The target is a DUF952 domain-containing protein from Chlorarachniophyceae.

Target sequence: MAQKQEIIYHMLEKKEWAACEGKEYYPKTYKQDGFTHATGEAKFLIKIANMFYKESKEEWVCIAIDTNKLKAEVKWEAPAPVGNKKGDESEPKVLFPHIYGPILHAEVVKVYPIVRCDKGEFLSIEGL

Starting nanobody, numbered sequentially along its chain: EVQLVESGGGLVQAGGSLRLSCVASGIGSLAAFMAWYRQPPGNERDWVATIYFSMTKYADSVKGRFTVSRDNAKNTLYLQMNSLEPEDTATYYCWDDLREIWGQGTLVTVSS

The predicted pose of the binder on its target:
């Protein structure tokens, strides 16, 4: 059973995070998906990074977001694409936090470097 | 309990097309993190494509020819396979990465 958590995690390029200081941050996928992807389990980010971002030459960071400070609405939803869908009550619910709106620097309580090897594989989140 | 059932395999001539389906039974939702794998006869299971929400990724050998997609209302994952080659002959499996569940597989045979 997924638990709602005060701290949720999102990954992005280090330069992308730096560039939005003092501004609203929306990930590149926001227009397509309608929300920002986050997770209550930071190790999930390494799986995603290795699947989709291994070819990136950038440095990446994980931001820890305090949901009590976050002004944007967080909905804990099934990991399926967005819709007005009621889950099957017989299926165990695996819920992920979806952020409907921007993230501000002040809402992030910590930024963790993500460690990569020379060949681009994402290894760990430093400090987590 | 969730089960994955693939269908749509069969015999097709080189250059042809097939669409594979993977239905998640026991339903409510197809997981956001799904993949297709294939196992050629006598070989190991190879990754083909992955879908995570709006993001997709493909093996180099199928890029441009295969398209993964989903229909959440039907709890169905699809693999559209175009320009099929004999090397695409394999049993195709869908994989639920979050639940770590394999489907039973559907055989695709591409004849020259």
């Amino acid at each position: 059973m997924a638990q709602k958590q005060e701290i949720i995690y999102h990954m992005l390029e280090k330069k992308e995070w730096a560039a939005c200081e003092g501004k609203e941050y929306y990930p590149k996928t926001y227009k397509q998906d309608g929300f920002t992807h986050a997770t209550g389990e930071a190790k999930f980010l390494i799986k995603i990074a290795n699947m989709f971002y291994k070819e990136s030459k950038e440095e990446w960071v994980c931001i820890a977001i305090d949901t009590n400070k976050l002004k944007a609405e967080v909905k804990w939803e099934a990991p399926a694409p967005v819709g007005n869908k009621k889950g099957d009550e017989s299926e165990p619910k695996v819920l992920f936090p979806h952020i409907y709106g921007p993230i501000l620097h002040a809402e992030v309580v910590k930024v963790y470097p993500i460690v990569r090897c020379d060949k681009g594989e994402f290894l760990s989140i430093e400090g987590l | 309990e969730v089960q994955l059932v693939e269908s749509g395999g069969g015999l097709v001539q080189a250059g042809g097309s097939l669409r594979l389906s993977c239905v998640a039974s026991g339903i409510g939702s197809l997981a956001a993190f799904m993949a297709w794998y294939r196992q050629p006869p006598g070989n190991e299971r190879d990754w083909v494509a992955t879908i995570y929400f709006s993001m997709t990724k493909y093996a180099d050998s199928v890029k441009g020819r295969f398209t993964v997609s989903r229909d959440n209302a039907k709890n169905t994952l699809y693999l559209q396979m175009n320009s099929l080659e004999p090397e695409d002959t394999a049993t195709y499996y869908c994989w639920d990465d979050l639940r770590e569940i394999w489907g039973q597989g559907t055989l695709v045979t591409v004849s020259s």

All structures and binding outcomes here are computed predictions, not measurements.

## Step 1: F33L + L98F

F33L + L98F is predicted to boost binding, and the variant becomes the parent sequence. In the binder's CDR1, Phe33 lies against target Phe44, Lys47 and Ile48, whereas the smaller Leu33 meets target Met51. In CDR3, Phe98 keeps the leucine's contacts with target Phe44 and Pro79 and extends to target Phe96. An aromatic ring may fit this nonpolar patch better from position 98 than from position 33, although neither change is tested alone.

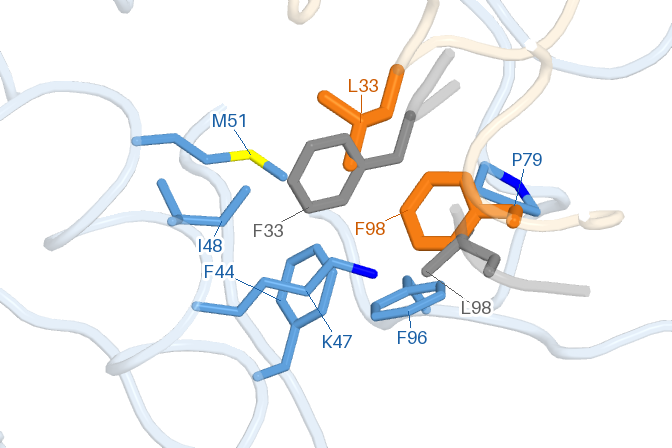
F33L + L98F near target Phe44, Met51, Pro79 and Phe96, with old side chains in gray, new ones in orange and target residues in blue. Dashes in these pictures mark polar contacts in a single prediction; a bond that most other predictions lack is treated as absent in the text.

## Step 2: Y52L

With Y52L, predicted affinity falls sharply, so the parent sequence stays. Binder Tyr52, in CDR2, rests against target Phe44, Ile48 and Phe52, while the leucine variant cannot be placed reliably on the target. Nonpolar character alone seems insufficient here, and the site probably needs the reach and flat face of the ring.

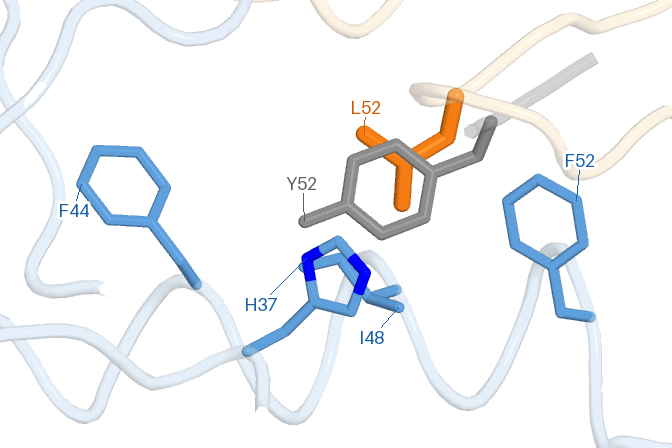
Y52L with target His37, Phe44, Ile48 and Phe52.

## Step 3: I27L

I27L leaves predicted affinity essentially unchanged and is not kept. Binder Ile27, in CDR1, contacts target Asp88, Ser90 and Glu91, whereas Leu27 only grazes target Asn84 and Asp88. An aliphatic side chain probably gains little from this polar, acidic stretch, which would explain why loosening the contact costs so little.

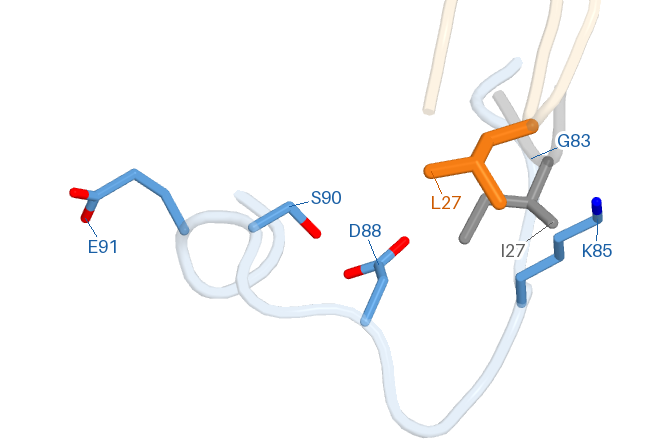
I27L beside target Asp88, Ser90 and Glu91.

## Step 4: F53H + F98E

Together, F53H + F98E are predicted to diminish binding, and both are dropped. Binder Phe53, in CDR2, contacts target Asp33, Phe35, His37, Ala80 and Pro81, of which His53 retains only His37. Binder Glu98 still meets target Phe96 but loses Phe44 and Pro79, and the nanobody shifts. Each change puts a more polar group where a phenyl ring fitted, so either could contribute.

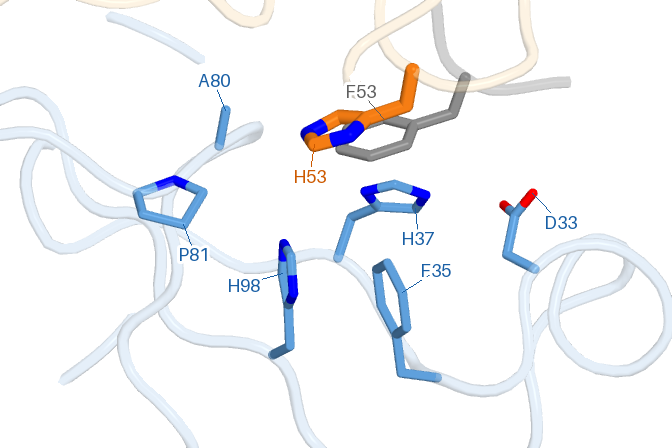
The F53H change among target Phe35, His37, Ala80 and Pro81.

## Step 5: F53P + S54D

F53P + S54D brings a steep fall in predicted affinity and is discarded. In the parent sequence, Phe53 lies against target Phe35 and His37, while binder Ser54 touches target Gln32 and hydrogen-bonds to target Asp33. The variant has no dependable modelled arrangement. Proline removes the aromatic ring and constrains the CDR2 backbone, and aspartate brings a negative charge toward target Asp33, so both are plausible liabilities.

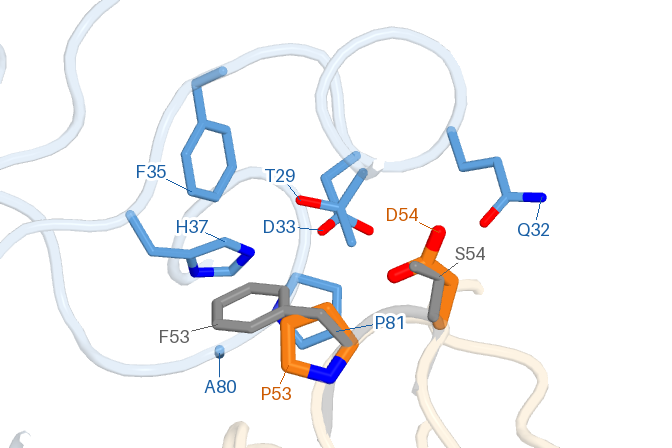
F53P + S54D laid onto the earlier design's pose, with target Gln32, Asp33, Phe35 and His37.

## Step 6: F53H

On its own, F53H is predicted to diminish binding, and Phe53 stays. Binder His53 touches target Phe35 and hydrogen-bonds to target His37, but gives up the phenylalanine's contacts with Asp33, Ala80 and Pro81. The nanobody moves, and the backbone hydrogen bond between binder Ala32 and target Pro79 disappears. The new polar contact apparently does not repay these losses, and this change could account for much of the fall in step 4.

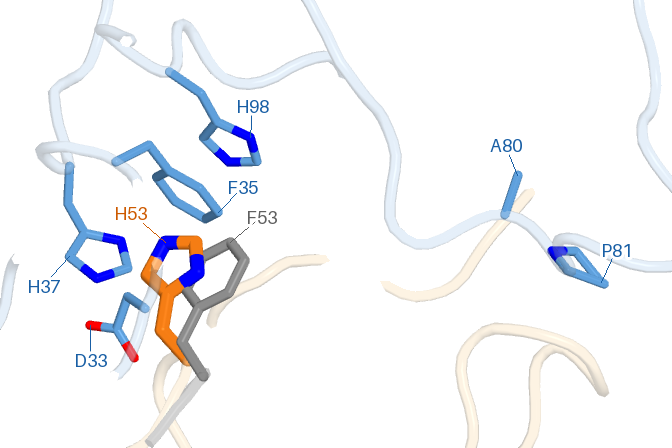
F53H with target Asp33, Phe35, His37 and His98.

## Step 7: S54D

Predicted affinity falls sharply with S54D alone, and the change is rejected. Binder Ser54 hydrogen-bonds to target Asp33, whereas the aspartate variant yields no trustworthy complex. A carboxylate cannot donate a hydrogen bond as a hydroxyl does, and it probably repels target Asp33. This change is enough to produce a loss like that in step 5, which leaves the proline's own effect unknown.

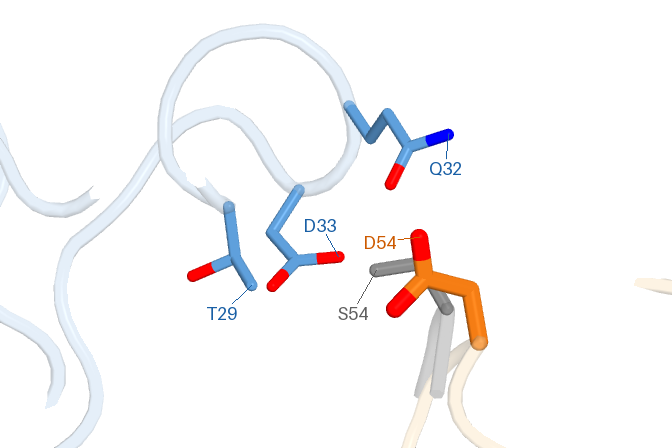
S54D beside target Thr29, Gln32 and Asp33.

## Step 8: F53L

F53L is predicted to diminish binding, leaving the parent sequence in place. Of the phenylalanine's partners, binder Leu53 keeps only target His37. In the shifted complex, binder Tyr52 gains a hydrogen bond to that histidine but leaves target Phe44, and binder Ala32 loses its backbone bond to target Pro79. Leucine, like histidine, seems too small to span this site.

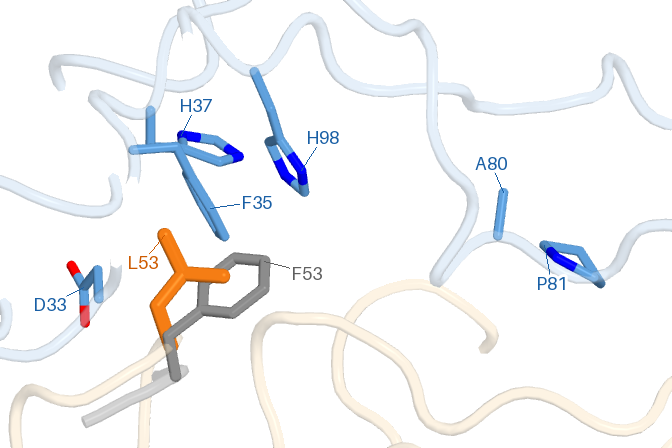
F53L among target Phe35, His37, Ala80 and Pro81.

## Step 9: G26Y + F98L

For G26Y + F98L, predicted affinity falls, and neither change is retained. Binder position 26, in CDR1, makes no consistent target contact as glycine or tyrosine. Binder Leu98 keeps target Pro79 and picks up Val94, but loses the aromatic partners Phe44 and Phe96. This suggests that the ring at position 98 is useful, although replacing Gly26 could also disturb the shape of CDR1.

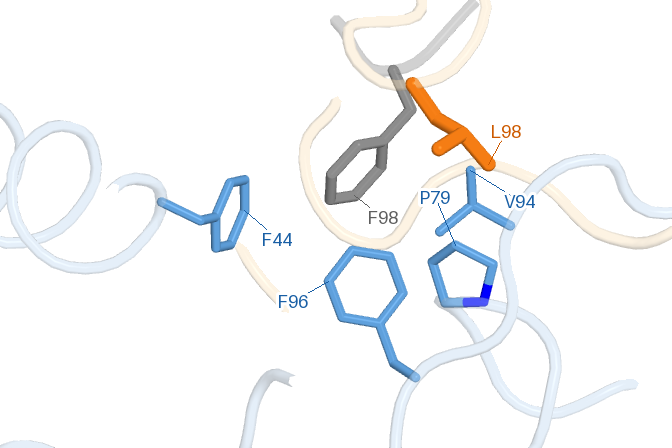
The F98L change with target Phe44, Pro79, Val94 and Phe96.

## Step 10: F53Y

Predicted affinity rises with F53Y, which enters the parent sequence. Binder Tyr53 preserves the ring contacts with target Phe35 and His37, reaches target Pro79 and hydrogen-bonds to target His98. Tyrosine appears to suit this partly polar site because it adds a hydroxyl without sacrificing ring size. The nanobody shifts and binder Ala32 again loses its backbone bond to target Pro79, so that bond seems dispensable.

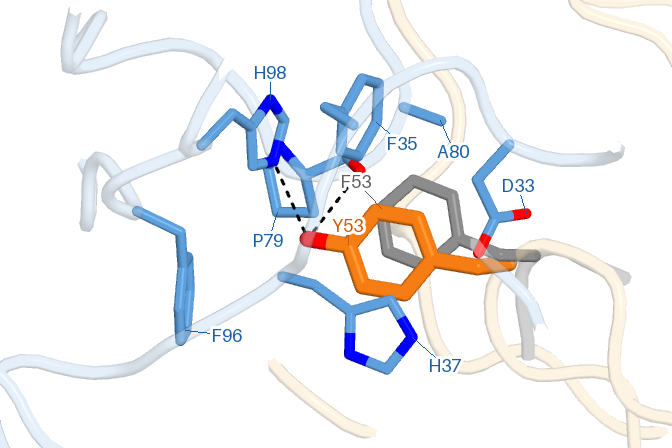
F53Y with target Phe35, His37, Pro79 and His98.

## Step 11: A31L

A31L is predicted to boost binding and is carried forward. In CDR1, binder Ala31 only brushes target Pro79, whereas Leu31 reaches target Val94 and Phe96. Binder Leu33 and Phe98 also gain contact with target Lys47, and Phe98 with target Ile48. The longer side chain probably covers nonpolar surface that alanine leaves open.

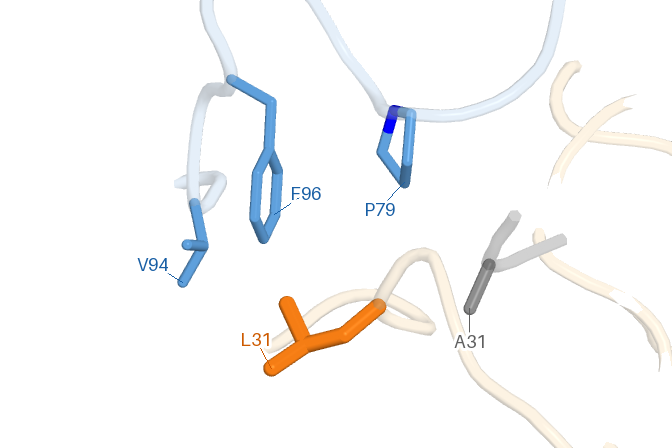
A31L near target Pro79, Val94 and Phe96.

## Step 12: Y53F

The reversion Y53F is predicted to diminish binding greatly, so Tyr53 remains. In the parent sequence, the tyrosine hydrogen-bonds to target His98 and the backbone of target Pro79. Binder Phe53 lacks these bonds and contacts only target His37, while binder Leu31 loses target Val94. The hydroxyl probably anchors the ring, and it may matter more now that Leu31 is present.

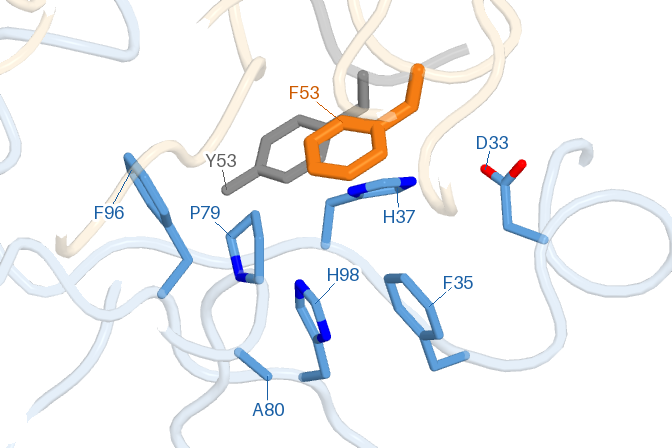
Y53F among target Phe35, His37, Pro79 and His98.

## Step 13: S29Y

Predicted affinity holds roughly steady with S29Y, which is not adopted. In CDR1, binder Ser29 skims target Val94, and Tyr29 makes similarly faint contact with target Glu91. As the nanobody shifts, its Ala32 regains the backbone bond to target Pro79, while its Leu31 leaves target Val94. The added ring finds no substantial partner, and the rearranged contacts appear to balance.

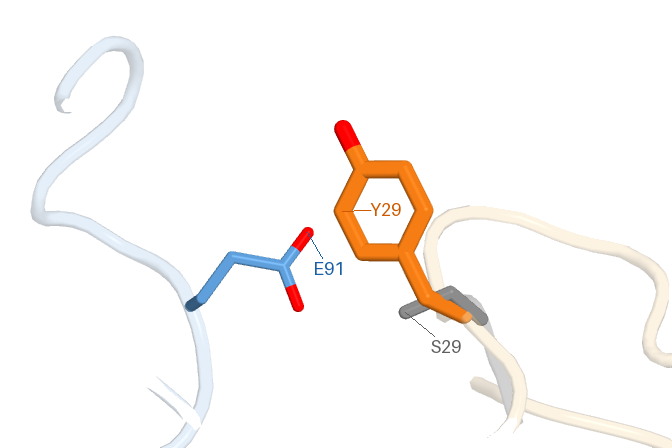
S29Y near target Glu91, with the old binder laid onto the new pose.

## Step 14: I27N + S54A

I27N + S54A makes little difference to predicted affinity, and the parent sequence is retained. Binder Ile27 has only marginal contact with target Pro92, whereas Asn27 hydrogen-bonds to target Ser90. Binder Ala54 stays against target Gln32 but loses the serine's hydrogen bonds to target Asp33. Either the changes offset each other or neither matters much. The result suggests that aspartate's charge or bulk, more than the missing hydroxyl, lies behind the loss in step 7.

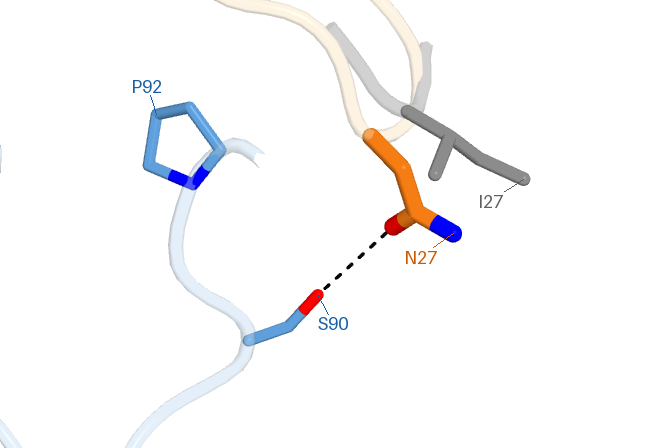
The I27N change beside target Ser90 and Pro92.

## Step 15: A32I + L33R

With A32I + L33R, predicted affinity falls steeply, and the pair is discarded. In the parent sequence, Ala32 sits against target Pro79, and binder Leu33 against target Lys47 and Ile48. The variant's position on the target is too uncertain to assign contacts. Branched isoleucine may crowd the proline, and arginine would bring a positive charge near the lysine, but their effects cannot be separated.

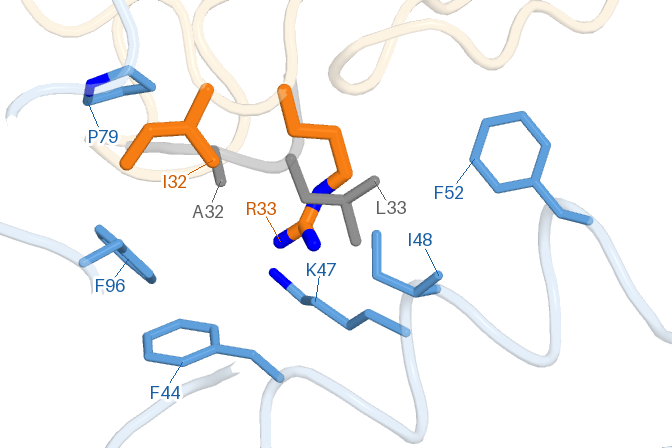
A32I + L33R with target Phe44, Lys47, Ile48 and Pro79.

## Step 16: Y53N

Y53N is predicted to diminish binding severely and is not kept. Binder Asn53 hydrogen-bonds to target His37 but loses the tyrosine's contacts with target Phe35, Pro79 and His98. The nanobody shifts, and its Ser54 loses a backbone hydrogen bond to target Asp33. A short polar side chain seems unable to replace a ring that both fills the site and carries a hydroxyl to its far side.

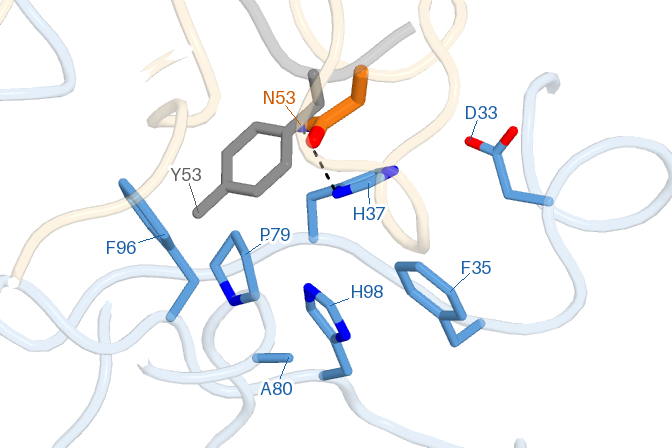
Y53N among target Phe35, His37, Pro79 and His98.

## Step 17: D97A

With D97A, predicted affinity rises, and the change is kept. In CDR3, binder Asp97 forms a salt bridge and a backbone hydrogen bond with target Lys47, whereas Ala97 only grazes target Lys47 and Met51. These local losses do not explain the gain. Elsewhere, binder Leu33 gains target Met51, and binder Lys57 trades its Met51 contacts for a salt bridge with target Glu55 and a hydrogen bond to the backbone of target Phe52. Removing the aspartate may let the wider interface settle more favorably.

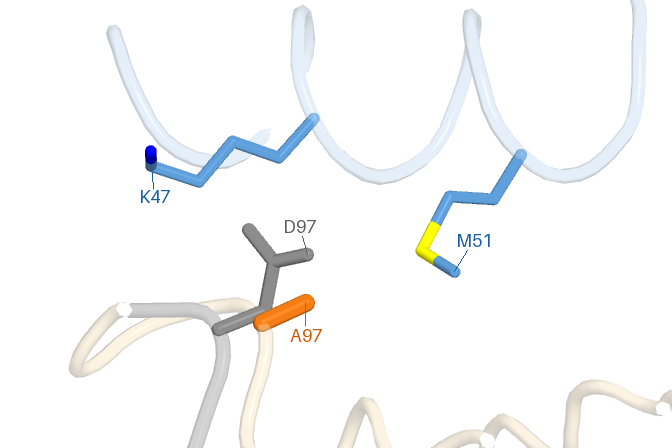
D97A beside target Lys47 and Met51.

## Final design and target preferences

The best design comes from step 17 and carries A31L + F33L + F53Y + D97A + L98F. Its predicted affinity is far above that of the starting nanobody, and its interface is modelled with confidence.

Final sequence: EVQLVESGGGLVQAGGSLRLSCVASGIGSLLALMAWYRQPPGNERDWVATIYYSMTKYADSVKGRFTVSRDNAKNTLYLQMNSLEPEDTATYYCWDAFREIWGQGTLVTVSS

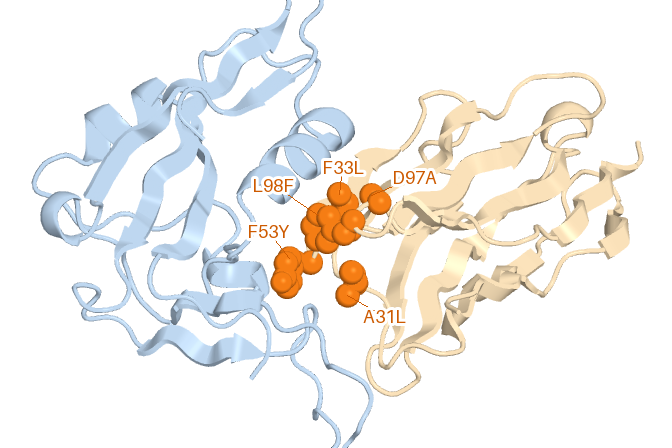
The whole final complex, with the target in pale blue, the binder in pale orange and side chains that differ from the start as orange spheres.

The predictions favor an interface built around tyrosines in CDR2. Binder Tyr52 lies against target His37, Ile48 and Phe52. Binder Tyr53 sets its ring against target Phe35 and His37 and hydrogen-bonds to target His98 and the Pro79 backbone, outperforming every alternative tried. Next to it, position 54 appears to need a small, uncharged residue facing target Asp33.

Around this core, the predictions favor nonpolar side chains: leucine at binder position 31 for target Val94 and, as a pair, leucine at 33 and phenylalanine at 98 for target Phe44, Lys47, Ile48, Met51 and Phe96. Alanine is preferred to aspartate at 97, and in the final complex binder Glu100 pairs with target Lys47, as binder Lys57 does with target Glu55. The changes tried at binder positions 27 and 29 offer little.

The predictions argue against removing the ring at binder position 52, removing the ring or hydroxyl at 53, and placing a negative charge at 54. Less certainly, because the evidence comes from paired changes, they also disfavor giving up the ring at 98 and combining added bulk at 32 with a positive charge at 33.